Minibinder variants against an (R)-specific enoyl-CoA hydratase

The target was the (R)-specific enoyl-CoA hydratase from Pseudomonadota.

Target sequence: MSKLTNVTINEISIGQKATYTKTCTADDITLFAKVSGDVNPVHLDDEFAATTPFGKRIAHGMYTGALVSAALAVELPGPGTIYLGQELKFKAPVFINDEITVELEVETVREEKAIVGLKCTCTNQEGTVVAVGNATVMAPKKKMEVEAPALPSVTLG

Starting binder sequence: SAEARRLARQARQVLRQLQGLRERLARVEAEMARRGLDNPDLVRQKARIRGQLAALAKRLMALMKQLQRLGGPEHEEVFAEAFAML

Predicted starting complex, target first:
Amino acid sequence: MSKLTNVTINEISIGQKATYTKTCTADDITLFAKVSGDVNPVHLDDEFAATTPFGKRIAHGMYTGALVSAALAVELPGPGTIYLGQELKFKAPVFINDEITVELEVETVREEKAIVGLKCTCTNQEGTVVAVGNATVMAPKKKMEVEAPALPSVTLG
Amino acid sequence: SAEARRLARQARQVLRQLQGLRERLARVEAEMARRGLDNPDLVRQKARIRGQLAALAKRLMALMKQLQRLGGPEHEEVFAEAFAML
Repeated sequence: MSKLTNVTINEISIGQKATYTKTCTADDITLFAKVSGDVNPVHLDDEFAATTPFGKRIAHGMYTGALVSAALAVELPGPGTIYLGQELKFKAPVFINDEITVELEVETVREEKAIVGLKCTCTNQEGTVVAVGNATVMAPKKKMEVEAPALPSVTLG
Repeated sequence: SAEARRLARQARQVLRQLQGLRERLARVEAEMARRGLDNPDLVRQKARIRGQLAALAKRLMALMKQLQRLGGPEHEEVFAEAFAML
């Protein structure tokens, strides 16, 4: 898939859904720690994490938040979306190699201002809910179809 | 529900056991710092405690999964208590 297509304010409807799926890798957690500055050992230190009630390293809560952001920006409403705010509640840890699916559902539409409220539900590969919440966005007014850029390579070392 | 409350009690018992084992592990690690990190008795004690921690963490996650499936408030309460121990 090389093209991103949006959903405009005029096309959006209450109850509309989309999903976005990503696997949480060890490299993802390292990169998130680097970019965020969150070096808490529960995310980065296997020996420390083994002593916690979760038993293994867990992703940052905001890693899951970043997946919600990605879903809004590339799936629904997609390119041209302005992310205005969100509420998140974390329900379970995210472990390395978990496959996380974000489901978005349009709950409210204020067409004159192009303001859209979406319910966000994040689940892992076992059906466990890891996060829930709501996002408020400004939906695009103009239909867009754009080429997705290639992801630049990054070397961890 | 009565099932959710029972599972939550089991999960809280697991959390107490985890806390006790973490305290024992801290004492073993302090002794290793005094007597040597490669003391064979202490290395074995540490490994045994870590195995017990891993088993209890696995049990906790199974209980939390069951609680989430039941849909009551007990899941969120147990999750918050587990987070408080980090």

All structures and binding outcomes here are predictions from modeled interfaces, not measurements.

For the binder carrying A57S, the predicted association with the target was on par with the running best, at this point the starting design. Binder A57, on helix 2, had only grazed the target loop formed by T52, P53, F54 and G55. The serine hydroxyl formed hydrogen bonds to the backbone of target T52 and P53. These may only have repaid the cost of taking the polar groups out of water. The substitution was not kept.

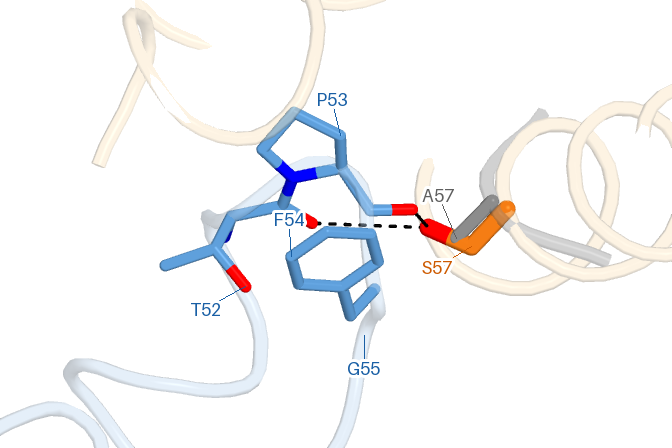
Binder A57S beside target T52, P53, F54 and G55, with the old side chain in gray, the new one in orange and the target residues in blue. Here and below, any dashes link polar atoms that lie close in one sampled model; some don't hold up in repeat predictions, and the text doesn't count them.

Against the target, L86N made for a worse predicted binder. L86, the binder's C-terminal residue, had rested against target V42, T52 and F54. Asparagine stayed with T52 and F54 but lost V42, and elsewhere binder M61 lost touch with target F95. A polar amide was probably a poor match for this largely nonpolar patch, and leucine was retained.

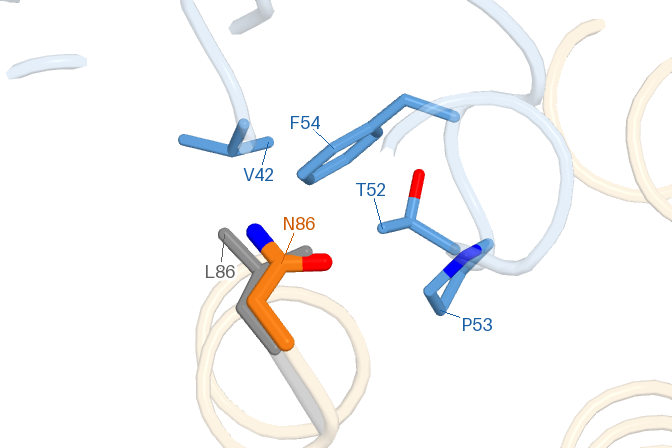
Binder L86N with target V42, T52, P53 and F54.

According to the prediction, the E76D/F83M variant bound the target better than the running best. Both positions lie on helix 3. Binder E76 had formed salt bridges with target K89 and K91, whereas the shorter aspartate paired only with K91. Binder F83 had lain against target F54 and I58, whereas methionine met only F54. These reduced contacts did not explain the gain, and neither substitution could be credited alone. Both were carried forward in the new running best.

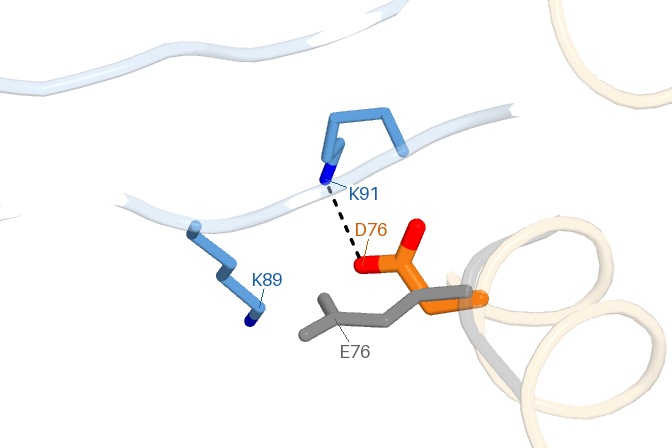
Binder E76D with target K89 and K91.

With M61F, the modeled association was disfavored relative to the running best. From helix 2, binder M61 had reached target F54, P93 and F95 together. Phenylalanine kept only F95, and a new contact between binder Q68 and target T128 did not make up the difference. The flexible methionine chain probably fitted among the target's rings in a way that a rigid aromatic group could not. M61 stayed.

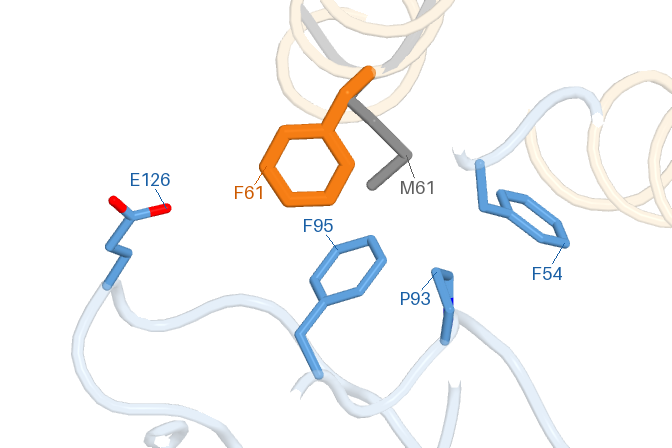
Binder M61F with target F54, P93, F95 and E126.

Q68K/D76P made for a far worse binder in the prediction. Binder Q68, on helix 2, had leaned on target V129 and hydrogen-bonded to its backbone, while binder D76 had paired with target K91. The variant could not be placed reliably on the target, so its contacts were unknown. Lysine may have been a poor replacement for the glutamine amide, and proline both removes a negative charge and tends to disrupt helices. Either could have been responsible, and neither was kept.

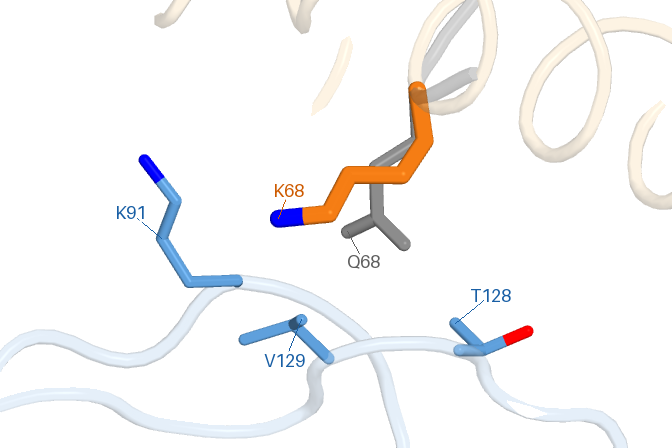
Binder Q68K, with the variant laid onto the earlier design's pose, beside target K91, T128 and V129.

The R50F variant was predicted to bind the target better than the running best. Binder R50, on helix 2, had formed a salt bridge with target E47. The phenylalanine ring instead lay across target E47, A50 and T51, on a helical stretch of the surface. Nearby, binder L18 gained contact with target T52, and binder R22 lost its hydrogen bond to the backbone of target T51. Covering this surface with a broad nonpolar ring appeared to be worth more than the polar interactions given up. R50F joined the running best.

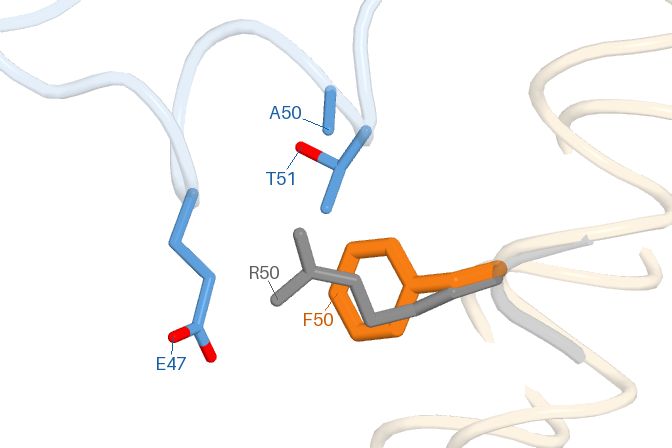
Binder R50F with target E47, A50 and T51.

For the binder carrying L86V, the computed association was level with the running best. Valine touched the same target residues as leucine had: V42, T52 and F54. Set beside the asparagine result, this suggested that nonpolar character and contact with V42 mattered more here than the exact length of the side chain. With no clear gain, L86 remained.

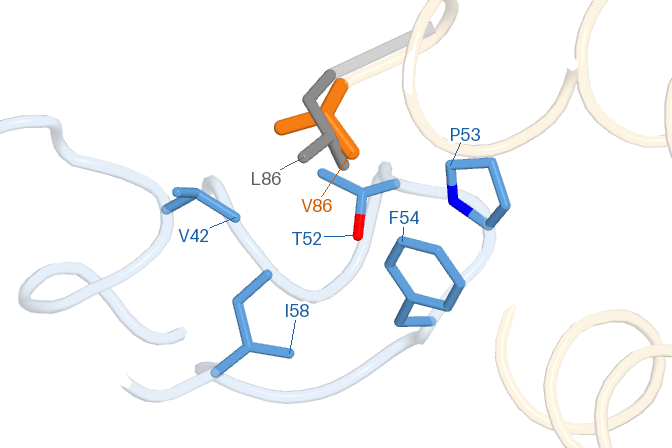
Binder L86V with target V42, T52, P53, F54 and I58.

Against the target, L60R/D76E made for a worse modeled binder. Binder L60, on helix 2, had sat against target P53, which arginine hardly reached. Glutamate at binder position 76 regained the salt bridge to target K89 and kept the one to K91. Placing a charge where a nonpolar group had covered the proline was a plausible cause, although the two substitutions were not separated. The restored salt bridge did not rescue the variant, which was set aside.

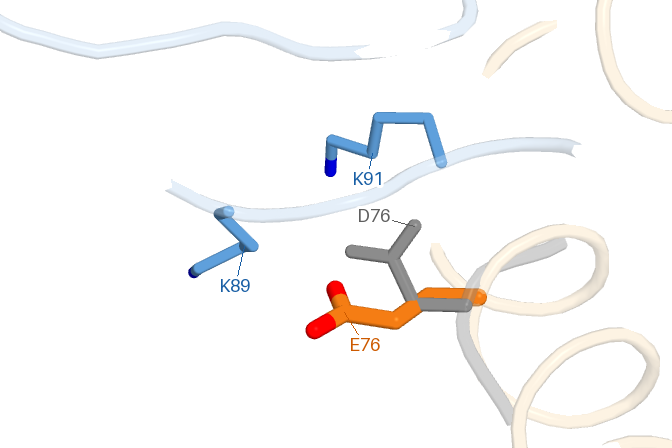
Binder D76E with target K89 and K91.

According to the prediction, the F50L variant bound worse than the running best. Where binder F50 had covered target E47, A50 and T51, leucine found no lasting contact. Binder L18 also lost target T52, and binder L53 lost target T51, although the hydrogen bond from binder R22 to the T51 backbone returned. Being nonpolar was apparently not enough at this position, and F50 was retained.

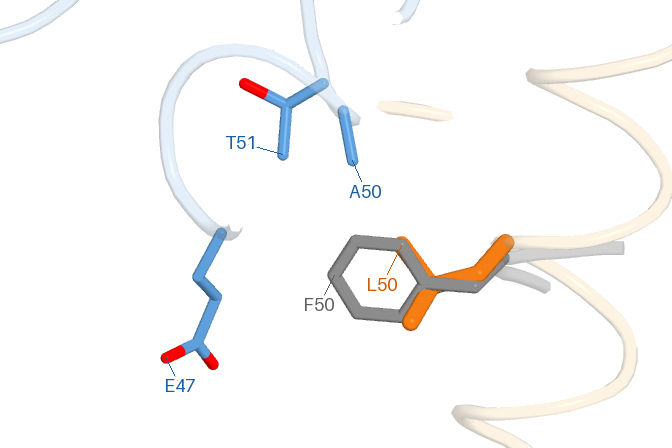
Binder F50L with target E47, A50 and T51.

For the binder carrying F50I, the predicted association was disfavored relative to the running best. Like leucine, isoleucine failed to stay in touch with the target. The same L18 and L53 contacts were lost and the R22 hydrogen bond came back, while binder D76 settled against target K91. The two aliphatic replacements together pointed to the reach and flat face of the aromatic ring as the useful features. F50 again stayed.

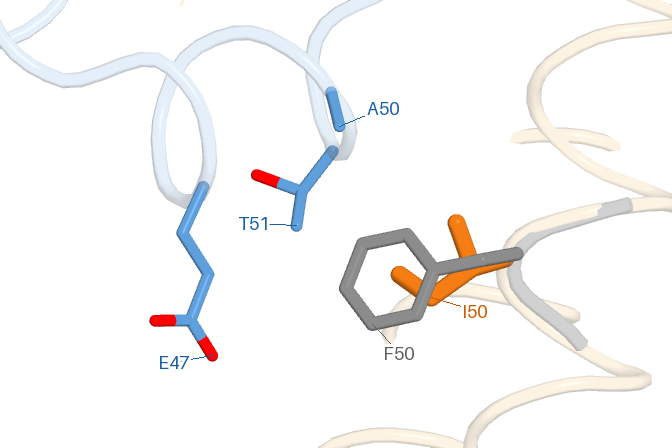
Binder F50I with target E47, A50 and T51.

F79D made for a far worse predicted binder. From helix 3, binder F79 had nestled among target F54, F90, K91, A92 and P93, spanning two separate segments of the target chain. With aspartate, the model gave no trustworthy arrangement of the complex. The likely reason was that a short, charged group could not fill the space left by the ring and would be costly to bury there. The substitution was dropped.

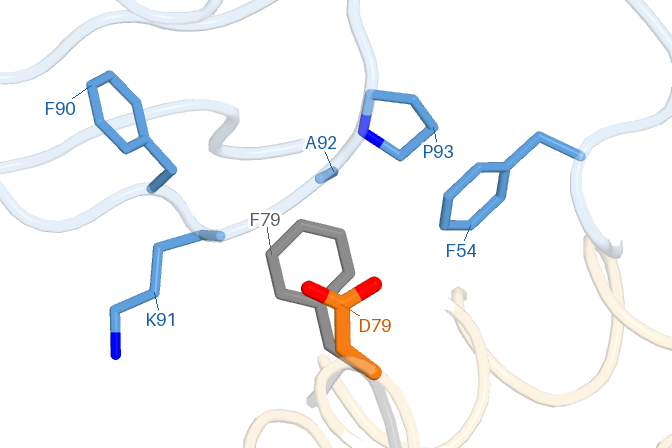
Binder F79D, with the variant laid onto the earlier design's pose, beside target F54, F90, K91, A92 and P93.

The L15G/D76L variant was predicted to bind far worse than the running best. Binder L15, on helix 1, had touched target P53, and glycine left no stable contact. Leucine at binder position 76 gave up the salt bridge to target K91 and only brushed target F90. Binder L18 and L53 lost target T52 and T51, respectively, while binder R22 regained its backbone hydrogen bond to T51. Lost packing, a helix loosened by glycine and the missing charge pair could each have contributed. Neither substitution was carried forward.

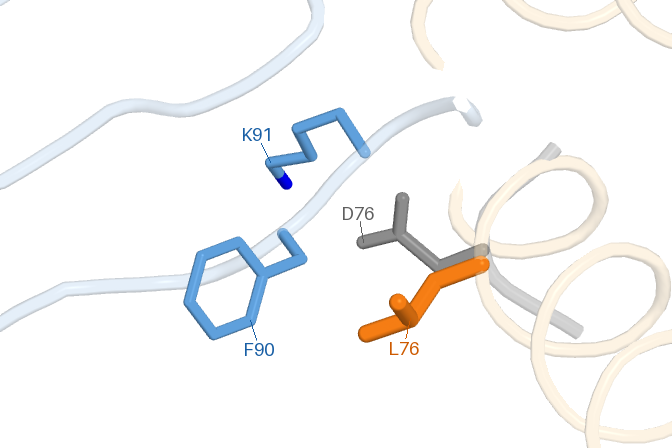
Binder D76L with target F90 and K91.

For the binder carrying L60F, the computed association was favored over the running best. Leucine had contacted only target P53, whereas phenylalanine kept that contact and extended to target F54. Aromatic rings sit well against both proline and other aromatic rings, so fuller coverage of this loop was the likely benefit. That reading also fitted the poorer result of the variant with arginine here. L60F became part of the running best.

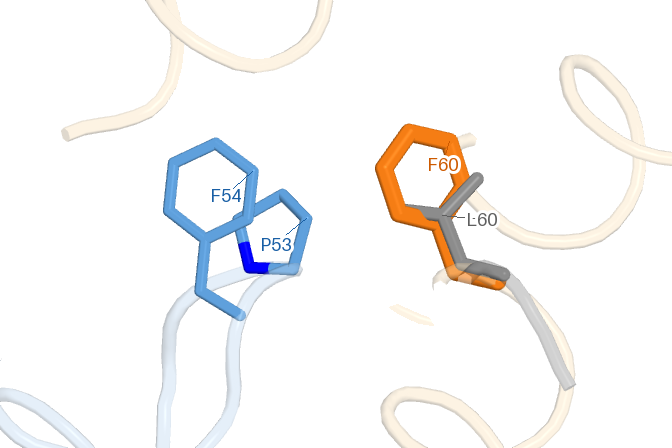
Binder L60F with target P53 and F54.

Against the target, L18V/A82F made for a far worse binder in the model. On helix 1, the shorter V18 kept target P53 but lost T52. On helix 3, F82 met target P53 and F54, just as alanine had, but the surrounding contacts shifted. Target F54 gained binder A57 and M64 while losing binder F79 and M83, and binder M61 lost target P93. The hydrogen bond from binder R22 to target T51 reappeared. The bulky ring may have crowded its neighbors away from F54, though its effect could not be separated from that of L18V. Both were discarded.

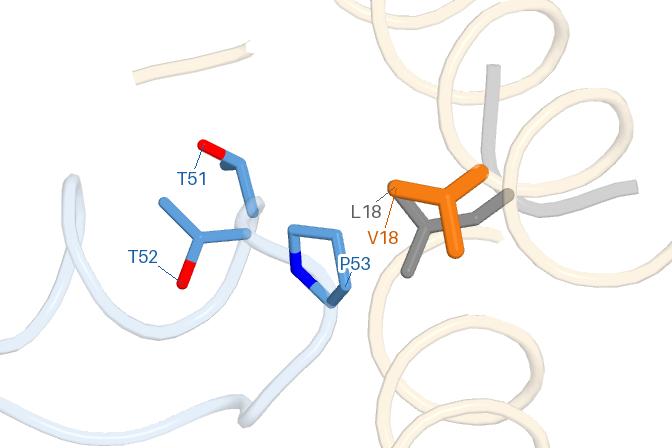
Binder L18V with target T51, T52 and P53.

According to the prediction, the K46N variant bound about as well as the running best. Binder K46, on helix 2, had formed a salt bridge with target E47, and asparagine made no persistent contact. The charge pair therefore seemed to contribute little, as is common for salt bridges open to water. The running best kept K46.

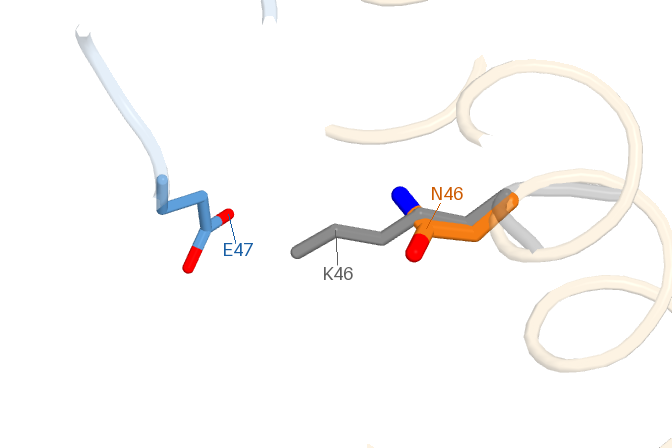
Binder K46N with target E47.

The best design overall carried R50F/L60F/E76D/F83M. It was predicted to bind far better than the starting design, and its interface was modeled with confidence.

Final binder sequence: SAEARRLARQARQVLRQLQGLRERLARVEAEMARRGLDNPDLVRQKARIFGQLAALAKRFMALMKQLQRLGGPEHDEVFAEAMAML

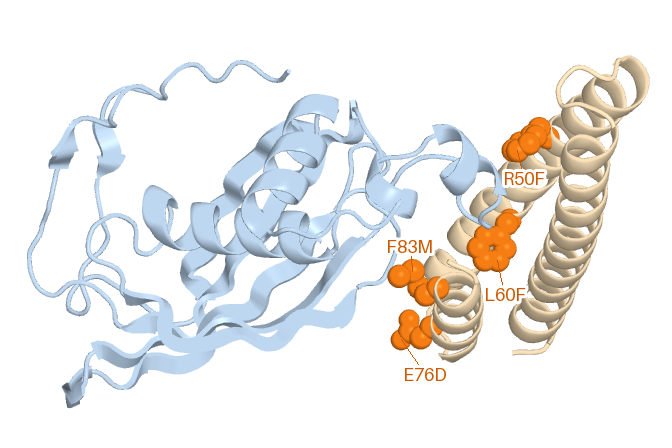
The whole final complex, with the target in pale blue, the binder in pale orange and the side chains that differ from the start as orange spheres.

Taken together, the predictions favored a binder that surrounds target P53 and F54 with nonpolar side chains from all three helices. Binder L15, L18, F60, A82 and M85 met P53, while F60, M61, F79, A82, M83 and L86 met F54. Phenylalanine was preferred over the alternatives tried at three binder positions: 50, over target E47, A50 and T51; 60, over P53 and F54; and 79, between F54 and target F90 to A92. Position 61 did better with flexible methionine than with a ring, and position 86 accepted either leucine or valine.

Around this core, the best design kept salt bridges from binder D76 to target K91 and binder K65 to target E126, along with hydrogen bonds from binder Q68 and H75 to the backbone of target V129 and K91, respectively. None of these was tested alone. Adding hydrogen bonds at binder position 57 or removing the salt bridge at 46 made little predicted difference.

The predictions argued against aspartate at binder position 79, asparagine at 86, phenylalanine at 61 and branched aliphatic residues in place of the ring at 50. With less certainty, because they came in pairs, they also disfavored glycine at 15, valine at 18, arginine at 60, lysine at 68, proline or leucine at 76 and a bulky ring at 82. Overall, they favored well-fitted nonpolar coverage of the target from E47 to F54 over additional polar contacts.